Engineering an antibody Fv against a nucleotidyltransferase domain protein

The target was a polymerase beta nucleotidyltransferase domain-containing protein from Candidatus Roizmanbacteria.

Target sequence: MIKTSISSVDMSCITNILGKYLDEKRHNAFIFGSVARKNMGRSSDIDIGIEGEALSPQTYFAIKNDFEESNLPYTIDVVQFSRVDERFKKIAKKDIIPLPVSQ

Starting Fv, numbered sequentially along each chain: VH: QVQLVESGGGVVQPGRSLRLSCAASGFPLNKRRTHWVRQAPGKGLEWVAVIKRISGAASYIESVKGRFTISRDNSKNTLYLQMNSLRVEDTAVYYCALEAPDDPNSFDNWGQGTLVTVSS VL: DVVMTQSPLSLAVTLGQPASISCRSTQSLLGSYGRSNLNWFQQRPGQSPRRLIYKISNRASGVPDRFSGSESGTDFTLKISRVEAEDVGLYYCMQRTRSSYTFGQGTKVEIK

Structure prediction before any mutation:
Amino acid sequence: MIKTSISSVDMSCITNILGKYLDEKRHNAFIFGSVARKNMGRSSDIDIGIEGEALSPQTYFAIKNDFEESNLPYTIDVVQFSRVDERFKKIAKKDIIPLPVSQ
Amino acid sequence: QVQLVESGGGVVQPGRSLRLSCAASGFPLNKRRTHWVRQAPGKGLEWVAVIKRISGAASYIESVKGRFTISRDNSKNTLYLQMNSLRVEDTAVYYCALEAPDDPNSFDNWGQGTLVTVSS
Amino acid sequence: DVVMTQSPLSLAVTLGQPASISCRSTQSLLGSYGRSNLNWFQQRPGQSPRRLIYKISNRASGVPDRFSGSESGTDFTLKISRVEAEDVGLYYCMQRTRSSYTFGQGTKVEIK
């Protein structure tokens, strides 16, 4: 279970960045639990999953660069769920925090 | 091996300018945020400035805004601090410090420091 | 801005005995969680600072396991389980608040 105390200011920063590139009609975004990312060998503070239409490499890297250039006090990883196996998806989606991506 | 070497410190009168350099080796400076941190003689550490990795955007402690400019020359792998309108209270050892790769809230490497003395 | 207050400012410890340094944040601000962004640095006499602890309790590479960090609310503690001669120096906590960084005043550790 994800229990996180991300401030409303930081949450808004996250959703604003995602909203620049994602469309809620075409994408679903969420924070997912550390258990799934442990299997990937990563040590990010926050893991963001994106489902729906595949992102171009340019868009994917633009999202990652915007998180890097933000004032967020977290390491953030972005995972395209179209590119991960079904076992990973099953584990990751057991415990998520939805991220609204409306403009 | 990551190394950071500061230079350009010295003794100057109030109102004058200095430019500090921090030469980096063992990694490209544009891969991590880099910072200036200072320590007045006999005093504690004080964060001064940061430059962002991609955009080169900067943030400063309030007391130096408008007077100090942090910048980076990627071709020389060197961080700079241009210090204008120096005041006696700017007297300190100035360190460059490197954002840790495992925590954006921490510093994993520091230079040896360069002393700036502002006195009449 | 957030103020980080260290206690004690000076600490004299018998060699081989434990030492404890406290750091307190003036308030728990949004974006300043205390649990994920609190750092400890060591500055030995005549040397540059080095990282000891990050994210409250994670030891930096090469830091002995006699160093540990913990939190309780807005209070943070650095412990040295068994002080050695090389542990003499200044210790600083540091916290990031979005685009700014704040150190405590420092604690001087000496062997008595």
């Amino acid at each position: 279970m994800i229990k996180t105390s991300i401030s409303s200011v930081d949450m808004s920063c996250i959703t604003n960045i995602l909203g620049k590139y994602l469309d809620e009609k075409r994408h679903n975004a969420f924070i997912f639990g550390s258990v799934a990312r442990k299997n990937m060998g990563r040590s990010s503070d926050i893991d963001i999953g994106i489902e729906g239409e595949a992102l171009s490499p340019q868009t994917y890297f633009a999202i990652k660069n915007d998180f890097e250039e933000s004032n967020l006090p977290y390491t953030i990883d972005v995972v395209q769920f179209s590119r991960v196996d079904e076992r990973f998806k099953k584990i990751a989606k057991k415990d998520i925090i939805p991220l609204p991506v409306s403009q | 091996q990551v190394q950071l070497v500061e230079s350009g410190g010295g003794v100057v009168q109030p109102g004058r300018s200095l430019r500090l350099s921090c030469a980096a080796s063992g990694f490209p400076l544009n891969k991590r945020r880099t910072h200036w941190v200072r320590q007045a003689p006999g005093k504690g550490l004080e964060w001064v400035a940061v430059i962002k990795r991609i955009s080169g955007a900067a943030s400063y402690i309030e007391s130096v805004k408008g007077r100090f400019t942090i910048s980076r020359d990627n071709s020389k792998n060197t961080l700079y601090l241009q210090m204008n309108s120096l005041r006696v209270e700017d007297t300190a050892v100035y360190y460059c410090a490197l954002e840790a790769p495992d925590d954006p809230n921490s510093f994993d490497n520091w230079g040896q420091g360069t002393l700036v003395t502002v006195s009449s | 801005d957030v103020v980080m207050t260290q206690s004690p400012l000076s600490l004299a410890v018998t060699l081989g005995q434990p030492a404890s340094i406290s750091c307190r944040s003036t308030q728990s601000l949004l974006g300043s969680y205390g649990r994920s962004n609190l750092n400890w640095f060591q500055q030995r006499p005549g040397q540059s600072p080095r990282r000891l602890i990050y994210k409250i309790s994670n030891r930096a590479s090469g830091v002995p396991d006699r160093f540990s960090g913990s939190e309780s609310g807005t209070d943070f503690t650095l412990k040295i389980s068994r002080v050695e001669a090389e542990d003499v120096g200044l210790y600083y906590c540091m916290q990031r608040t979005r685009s700014s960084y704040t150190f405590g005043q420092g604690t001087k550790v000496e062997i008595k």

Every structure and binding outcome here was predicted from a modelled interface rather than measured.

The first candidate combined heavy-chain Arg53Glu/Ser55His with light-chain Leu30Tyr. Arg53 had formed a salt bridge with target Glu68, Ser55 had hydrogen-bonded to target Glu69, and Leu30 had no steady contact. The candidate was predicted to bind far more loosely than the starting design. No reliable pose emerged, but placing an acid beside two target glutamates probably turned attraction into repulsion.

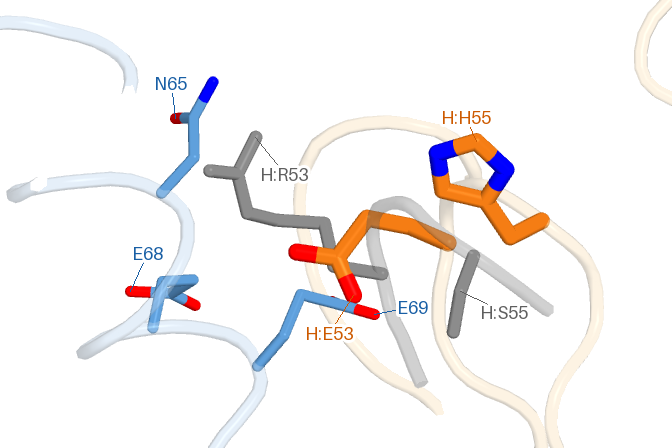
Heavy-chain Arg53Glu/Ser55His laid onto the earlier pose, with old side chains gray, new ones orange, and target Asn65, Glu68 and Glu69 blue. Dashes in these pictures mark polar contacts in a single prediction; the text counts only contacts that most of the models share.

Heavy-chain Arg33Glu replaced an arginine that hydrogen-bonded to the backbone of target Glu68 and Ser70. In the model, this variant looked like a worse binder than the starting design. Its placement was uncertain, though the same acidic patch plausibly repelled the new carboxylate.

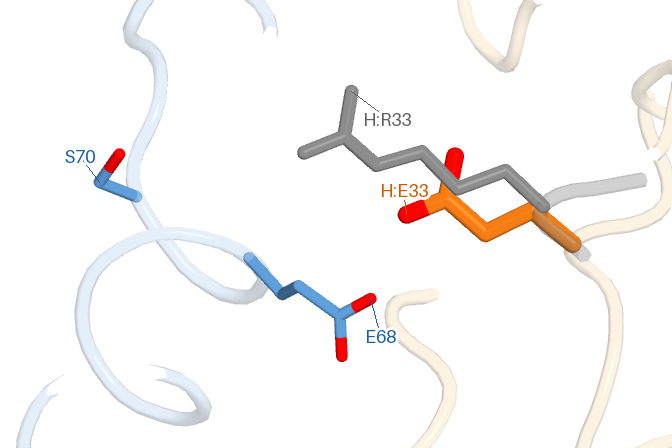
Heavy-chain Arg33Glu beside target Glu68 and Ser70.

Heavy-chain Arg33His exchanged that same backbone-binding arginine for a compact ring. Predicted binding improved, making this the best design so far. His33 kept only the bond to target Glu68, and the pose shifted, bringing light-chain Arg96 against target Pro73. The shorter side chain may have let the whole Fv settle more favorably.

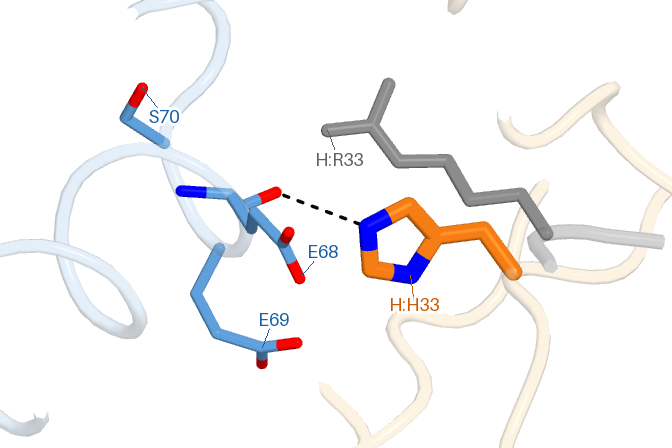
Heavy-chain Arg33His beside target Glu68, Glu69 and Ser70.

Next came heavy-chain His33Arg/Lys52Arg with light-chain Leu30Asp. His33 had bonded to the target backbone at Glu68, Lys52 had contacted target Glu69 and Ser70, and Leu30 still lacked a partner. Relative to the best design so far, computed affinity was lowered. In a shifted pose, Arg33 only grazed target Glu68, Arg52 held target Glu69 but not Ser70, and Asp30 made no steady contact. The arginines perhaps fitted this backbone less well.

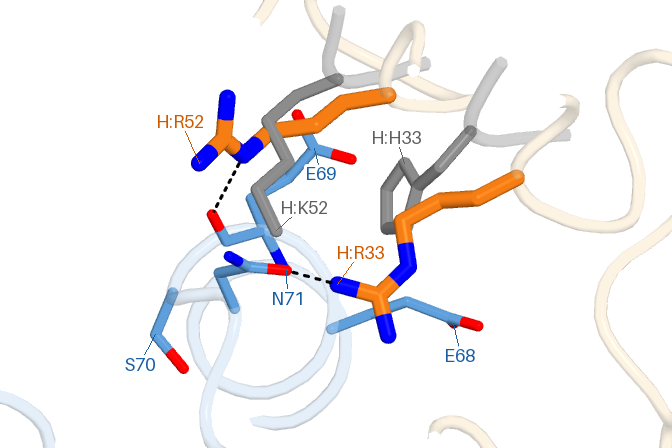
Heavy-chain His33Arg/Lys52Arg beside target Glu68 through Asn71.

Light-chain Arg35Leu altered a CDR-L1 residue with no consistent target contact. The binder's predicted hold was essentially unchanged, and the change was not kept. Leu35 packed against target Asp45 and Tyr74, but this added contact apparently brought no net benefit.

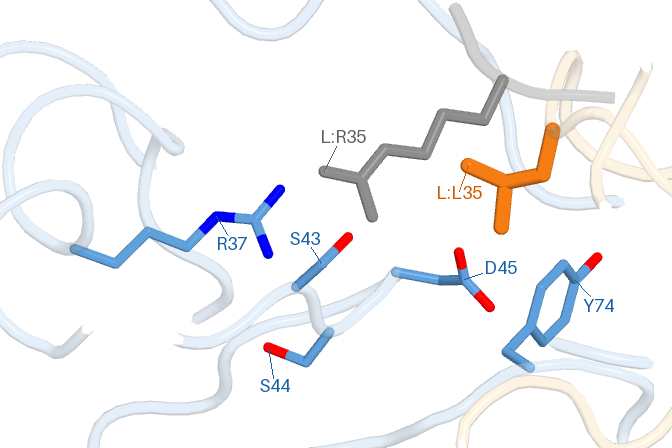
Light-chain Arg35Leu near target Arg37, Asp45 and Tyr74.

Heavy-chain Pro104Trp was joined with light-chain Tyr33His/Ser100Thr. Pro104 had rested on target Pro73, Tyr74 and Thr75, Tyr33 had lain against target Asp45 and Ile46, and Ser100 had no steady contact. This candidate was predicted to bind more tightly and became the best design so far.

As the pose shifted, Trp104 spread across target Phe67, Glu68, Thr75 and Ile76, its backbone bonding to Thr75. Light-chain His33 hydrogen-bonded to target Asp47 and the Ser44 backbone, while light-chain Thr100 found no partner. A broad indole and a small polar ring plausibly suited their respective surfaces, although their contributions could not be separated.

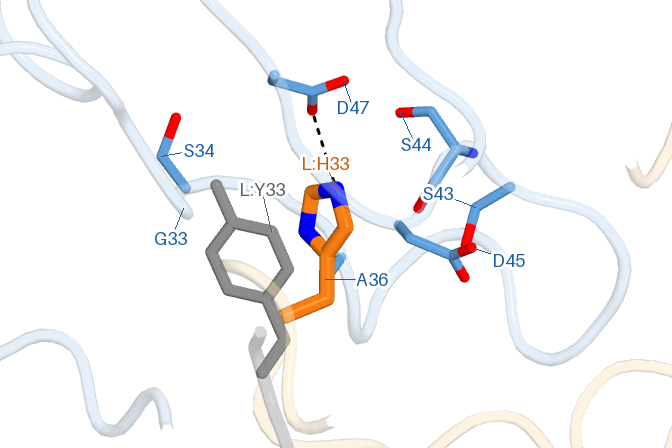
Light-chain Tyr33His among target Ser34, Ser44, Asp45 and Asp47.

In heavy-chain Lys52Arg/Asp102Asn/Asp103Asn, the old lysine had contacted target Glu69 and Ser70, Asp102 had touched target Arg42, and Asp103 had sat near the like-charged target Asp45. The modelled variant looked like a far worse binder than the best design so far. It gave no dependable pose to explain why. Any relief of repulsion was apparently outweighed by other losses.

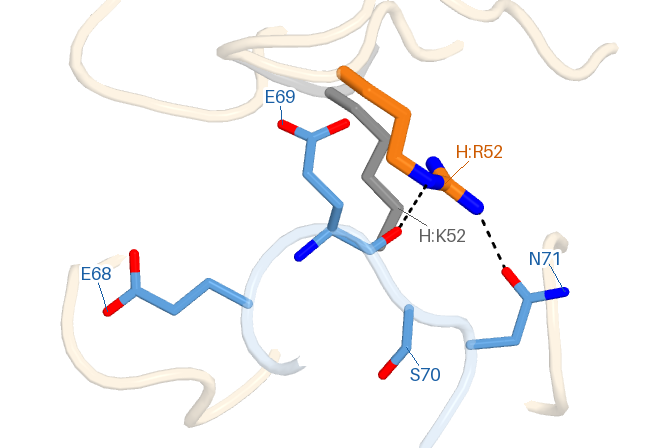
Heavy-chain Lys52Arg beside target Glu68 through Asn71.

Heavy-chain His33Gln/Asp102Asn came with light-chain Ser32Gly. His33 had engaged target Glu68, Asp102 had touched target Arg42, and Ser32 had bonded to the target backbone at Phe32, Asp45 and Asp47. Predicted binding deteriorated sharply against the best design so far. All three replacements made only glancing contacts, suggesting that the lost hydrogen bonds mattered.

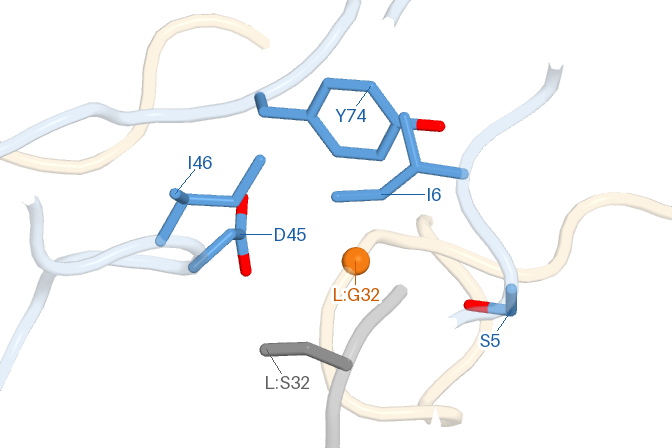
Light-chain Ser32Gly near target Asp45, Ile46 and Tyr74, with the old binder laid onto the new pose.

Light-chain Gly31Ser added a side chain where glycine had skimmed target Lys3, Thr4, Asp45, Ile46 and Tyr74. Relative to the best design so far, expected affinity was greatly lowered. Ser31 bonded to the backbone of target Asp45, but light-chain Ser32 lost its bond to target Phe32, and light-chain His33 its packing on Asp45. Glycine's small size or backbone freedom probably let these neighbors sit properly.

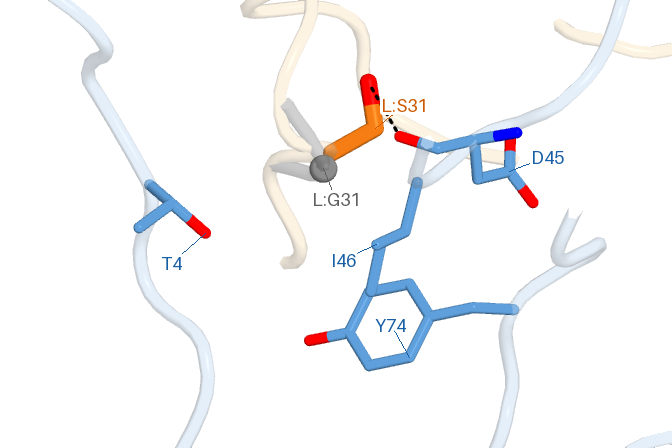
Light-chain Gly31Ser among target Thr4, Asp45, Ile46 and Tyr74.

Another candidate carried heavy-chain Ser55Tyr/Trp104Arg and light-chain Ser99Asn. Ser55 had bonded to target Glu69, Trp104 had covered the target patch around Phe67 and Ile76, and Ser99 had touched target Asn71. Its modelled hold was weaker than that of the best design so far. The pose moved, with Tyr55 and Asn99 keeping those partners, while Arg104 bonded to the target backbone at Phe67, Glu68, Ser70 and Leu72. These bonds may have been a poor trade for aromatic packing.

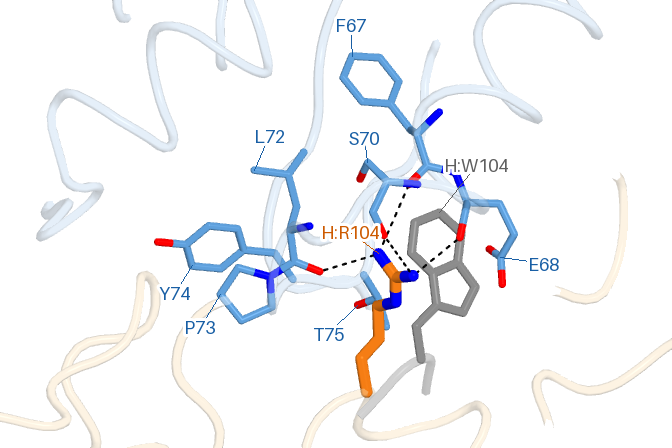
Heavy-chain Trp104Arg beside target Phe67, Glu68, Ser70 and Leu72.

Heavy-chain Leu29Ile/Glu99Asn was paired with light-chain Asn58Tyr. Only Asn58 had a steady contact, with target Gly41. Computed binding improved, and this became the best design so far. Ile29 and Asn99 made no steady contact and Tyr58 merely brushed target Ser43, so the contacts did not explain the gain. Removing Glu99, which lay near target Glu68 in the starting design, may have eased repulsion.

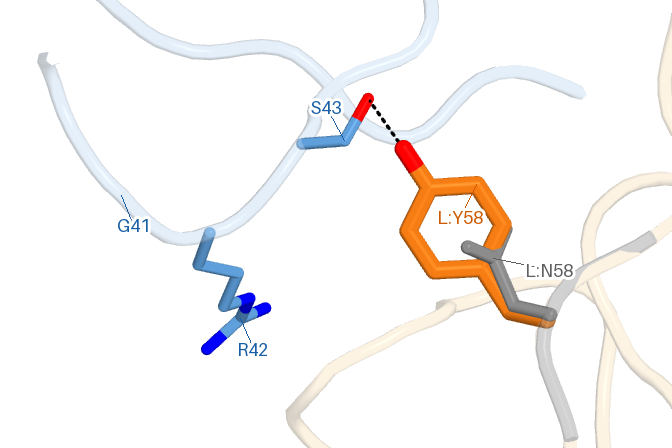
Light-chain Asn58Tyr near target Gly41, Arg42 and Ser43.

Heavy-chain Arg53Gly removed a side chain that hydrogen-bonded to target Asn65 and formed a salt bridge with target Glu68. In the prediction, this variant looked like a much worse binder than the best design so far. No trustworthy pose remained. This lone change suggested that the arginine was an anchor, though glycine may also have loosened the loop.

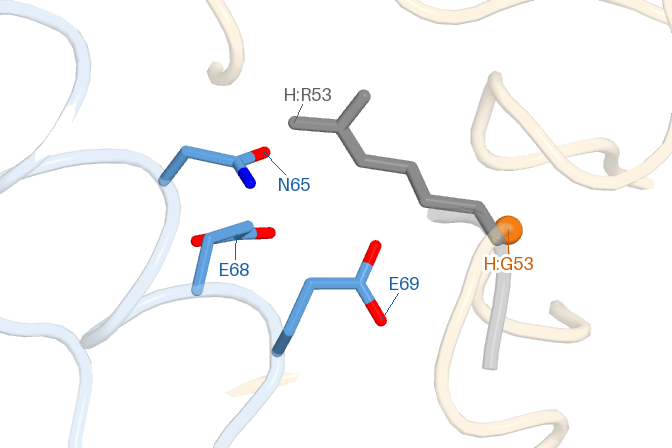
Heavy-chain Arg53Gly beside target Asn65, Glu68 and Glu69.

Heavy-chain Trp104Pro was combined with light-chain Tyr58Asn/Ser99Asp. Trp104 had covered target Phe67, Glu68, Thr75 and Ile76, Tyr58 had grazed target Ser43, and Ser99 had touched target Asn71. Predicted binding deteriorated steeply versus the best design so far. In a shifted pose, Asp99 still met Asn71, Asn58 had no partner, and Pro104 scarcely reached target Tyr74 and Thr75. Losing the indole's packing was a likely cause.

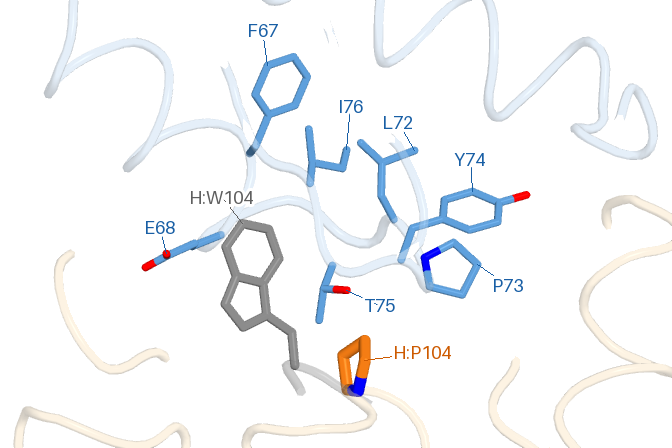
Heavy-chain Trp104Pro near target Phe67, Tyr74, Thr75 and Ile76.

Heavy-chain Lys52Tyr/Trp104Asn was tried with light-chain Arg98Lys. Lys52 had bonded to the target backbone at Glu69 and Ser70, Trp104 had occupied its usual patch, and Arg98 had contacted target Ser7 and Val9 while pairing with Asp10. Predicted affinity fell far below that of the best design so far. Without a credible pose, the loss could not be assigned among these three sites.

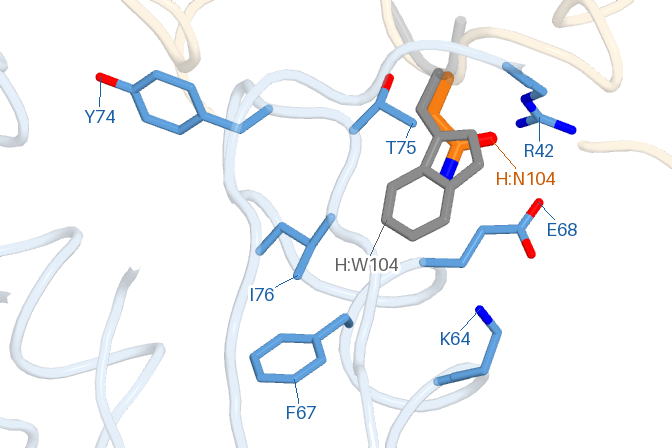
Heavy-chain Trp104Asn laid onto the earlier pose, near target Phe67, Thr75 and Ile76.

Heavy-chain Arg53Glu was tested alongside light-chain Ser28Ala/Gly34Trp. Arg53 had paired with target Glu68, Ser28 had hydrogen-bonded to target Ser5, and Gly34 had just reached target Lys3. The expected hold was far weaker than that of the best design so far. The complex could not be modelled reliably, but charge reversal at heavy-chain position 53 was again a plausible cause.

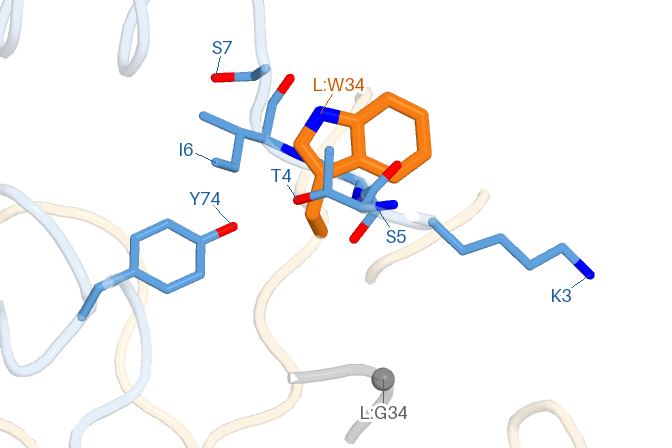
Light-chain Gly34Trp laid onto the earlier pose, near target Lys3, Ser5 and Tyr74.

Heavy-chain Trp104Pro with light-chain Tyr58Glu/Ser99Asn replaced residues that had, respectively, covered the target's Phe67 patch, brushed its Ser43 and touched its Asn71. This candidate was predicted to bind far more loosely than the best design so far. The pose shifted, Pro104 and Asn99 made only faint contacts, and Glu58 had no steady partner. The missing tryptophan again seemed the likeliest reason.

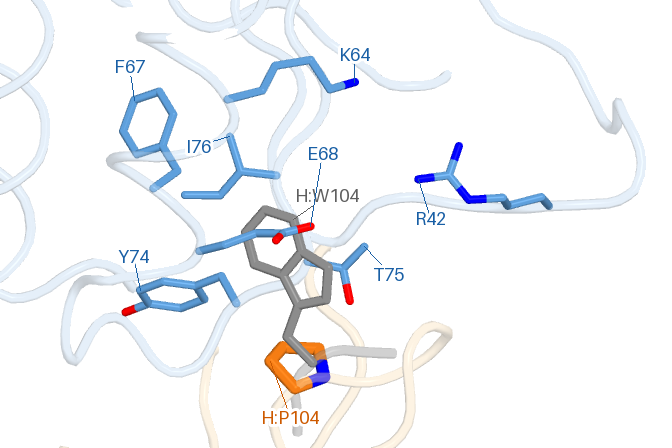
Heavy-chain Trp104Pro near target Arg42, Phe67, Tyr74 and Thr75.

Heavy-chain Ile54Tyr altered a residue that packed against target Asn65 and Glu69. The modelled variant looked like a worse binder than the best design so far. Tyr54 kept its contacts with Glu69 but left Asn65, and heavy-chain Lys52 lost its bond to the Glu69 backbone. A branched aliphatic group probably fitted this helix surface better than a long ring.

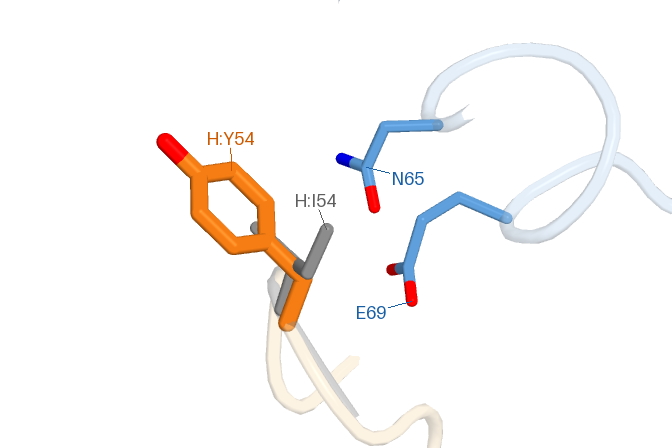
Heavy-chain Ile54Tyr beside target Asn65 and Glu69.

In heavy-chain His33Arg/Ile54Ala/Trp104Pro, the old residues had together covered target Asn65, Phe67, Glu68, Glu69, Thr75 and Ile76. Computed binding deteriorated greatly versus the best design so far. Arg33 bonded to the target backbone at Glu68 and Ser70, but Ala54 reached only target Glu69, and Pro104 only target Thr75. The reduced packing probably contributed.

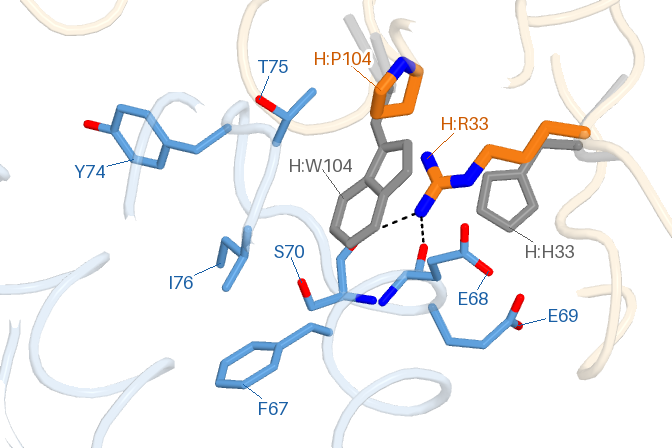
Heavy-chain His33Arg/Trp104Pro near target Phe67, Glu68, Ser70 and Thr75.

The best design overall carried heavy-chain Leu29Ile/Arg33His/Glu99Asn/Pro104Trp and light-chain Tyr33His/Asn58Tyr/Ser100Thr. It was predicted to bind far better than the starting design, through a confidently modelled interface.

Final sequence: VH: QVQLVESGGGVVQPGRSLRLSCAASGFPINKRHTHWVRQAPGKGLEWVAVIKRISGAASYIESVKGRFTISRDNSKNTLYLQMNSLRVEDTAVYYCALNAPDDWNSFDNWGQGTLVTVSS VL: DVVMTQSPLSLAVTLGQPASISCRSTQSLLGSHGRSNLNWFQQRPGQSPRRLIYKISYRASGVPDRFSGSESGTDFTLKISRVEAEDVGLYYCMQRTRSTYTFGQGTKVEIK

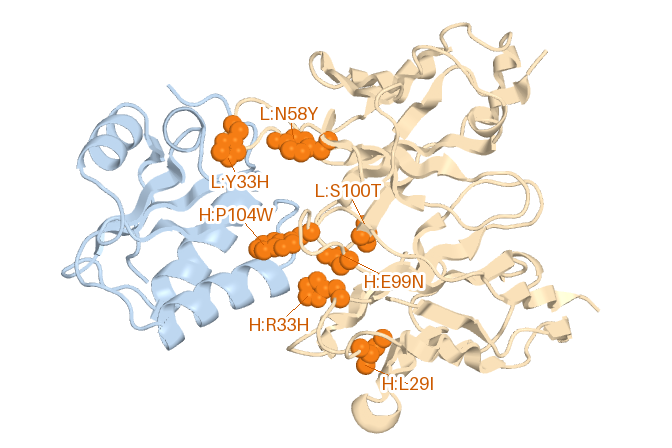
The final complex, with the target pale blue, the binder pale orange and side chains that differ from the start as orange spheres.

Against target Glu68 and Glu69, the predictions favored a compact histidine at heavy-chain position 33, positive charge at heavy-chain Lys52 and especially Arg53, a branched side chain at Ile54 and a small hydroxyl at Ser55. They also favored a large aromatic residue at heavy-chain position 104, over target Phe67 and Ile76. Every candidate that removed this tryptophan fared worse, though always alongside other changes.

In the light chain, the predictions favored a close-fitting CDR-L1, with Ser28 and Leu30 bonding to target Ser5, glycine at position 31, and polar Ser32 and His33 around target Asp45 and Asp47. Light-chain Arg96 bonded to the target backbone at Ser70 and Leu72, and light-chain Arg98 paired with target Asp10. The models argued against acids at heavy-chain positions 33 and 53, tyrosine at heavy-chain 54, and even a side chain as small as serine at light-chain 31.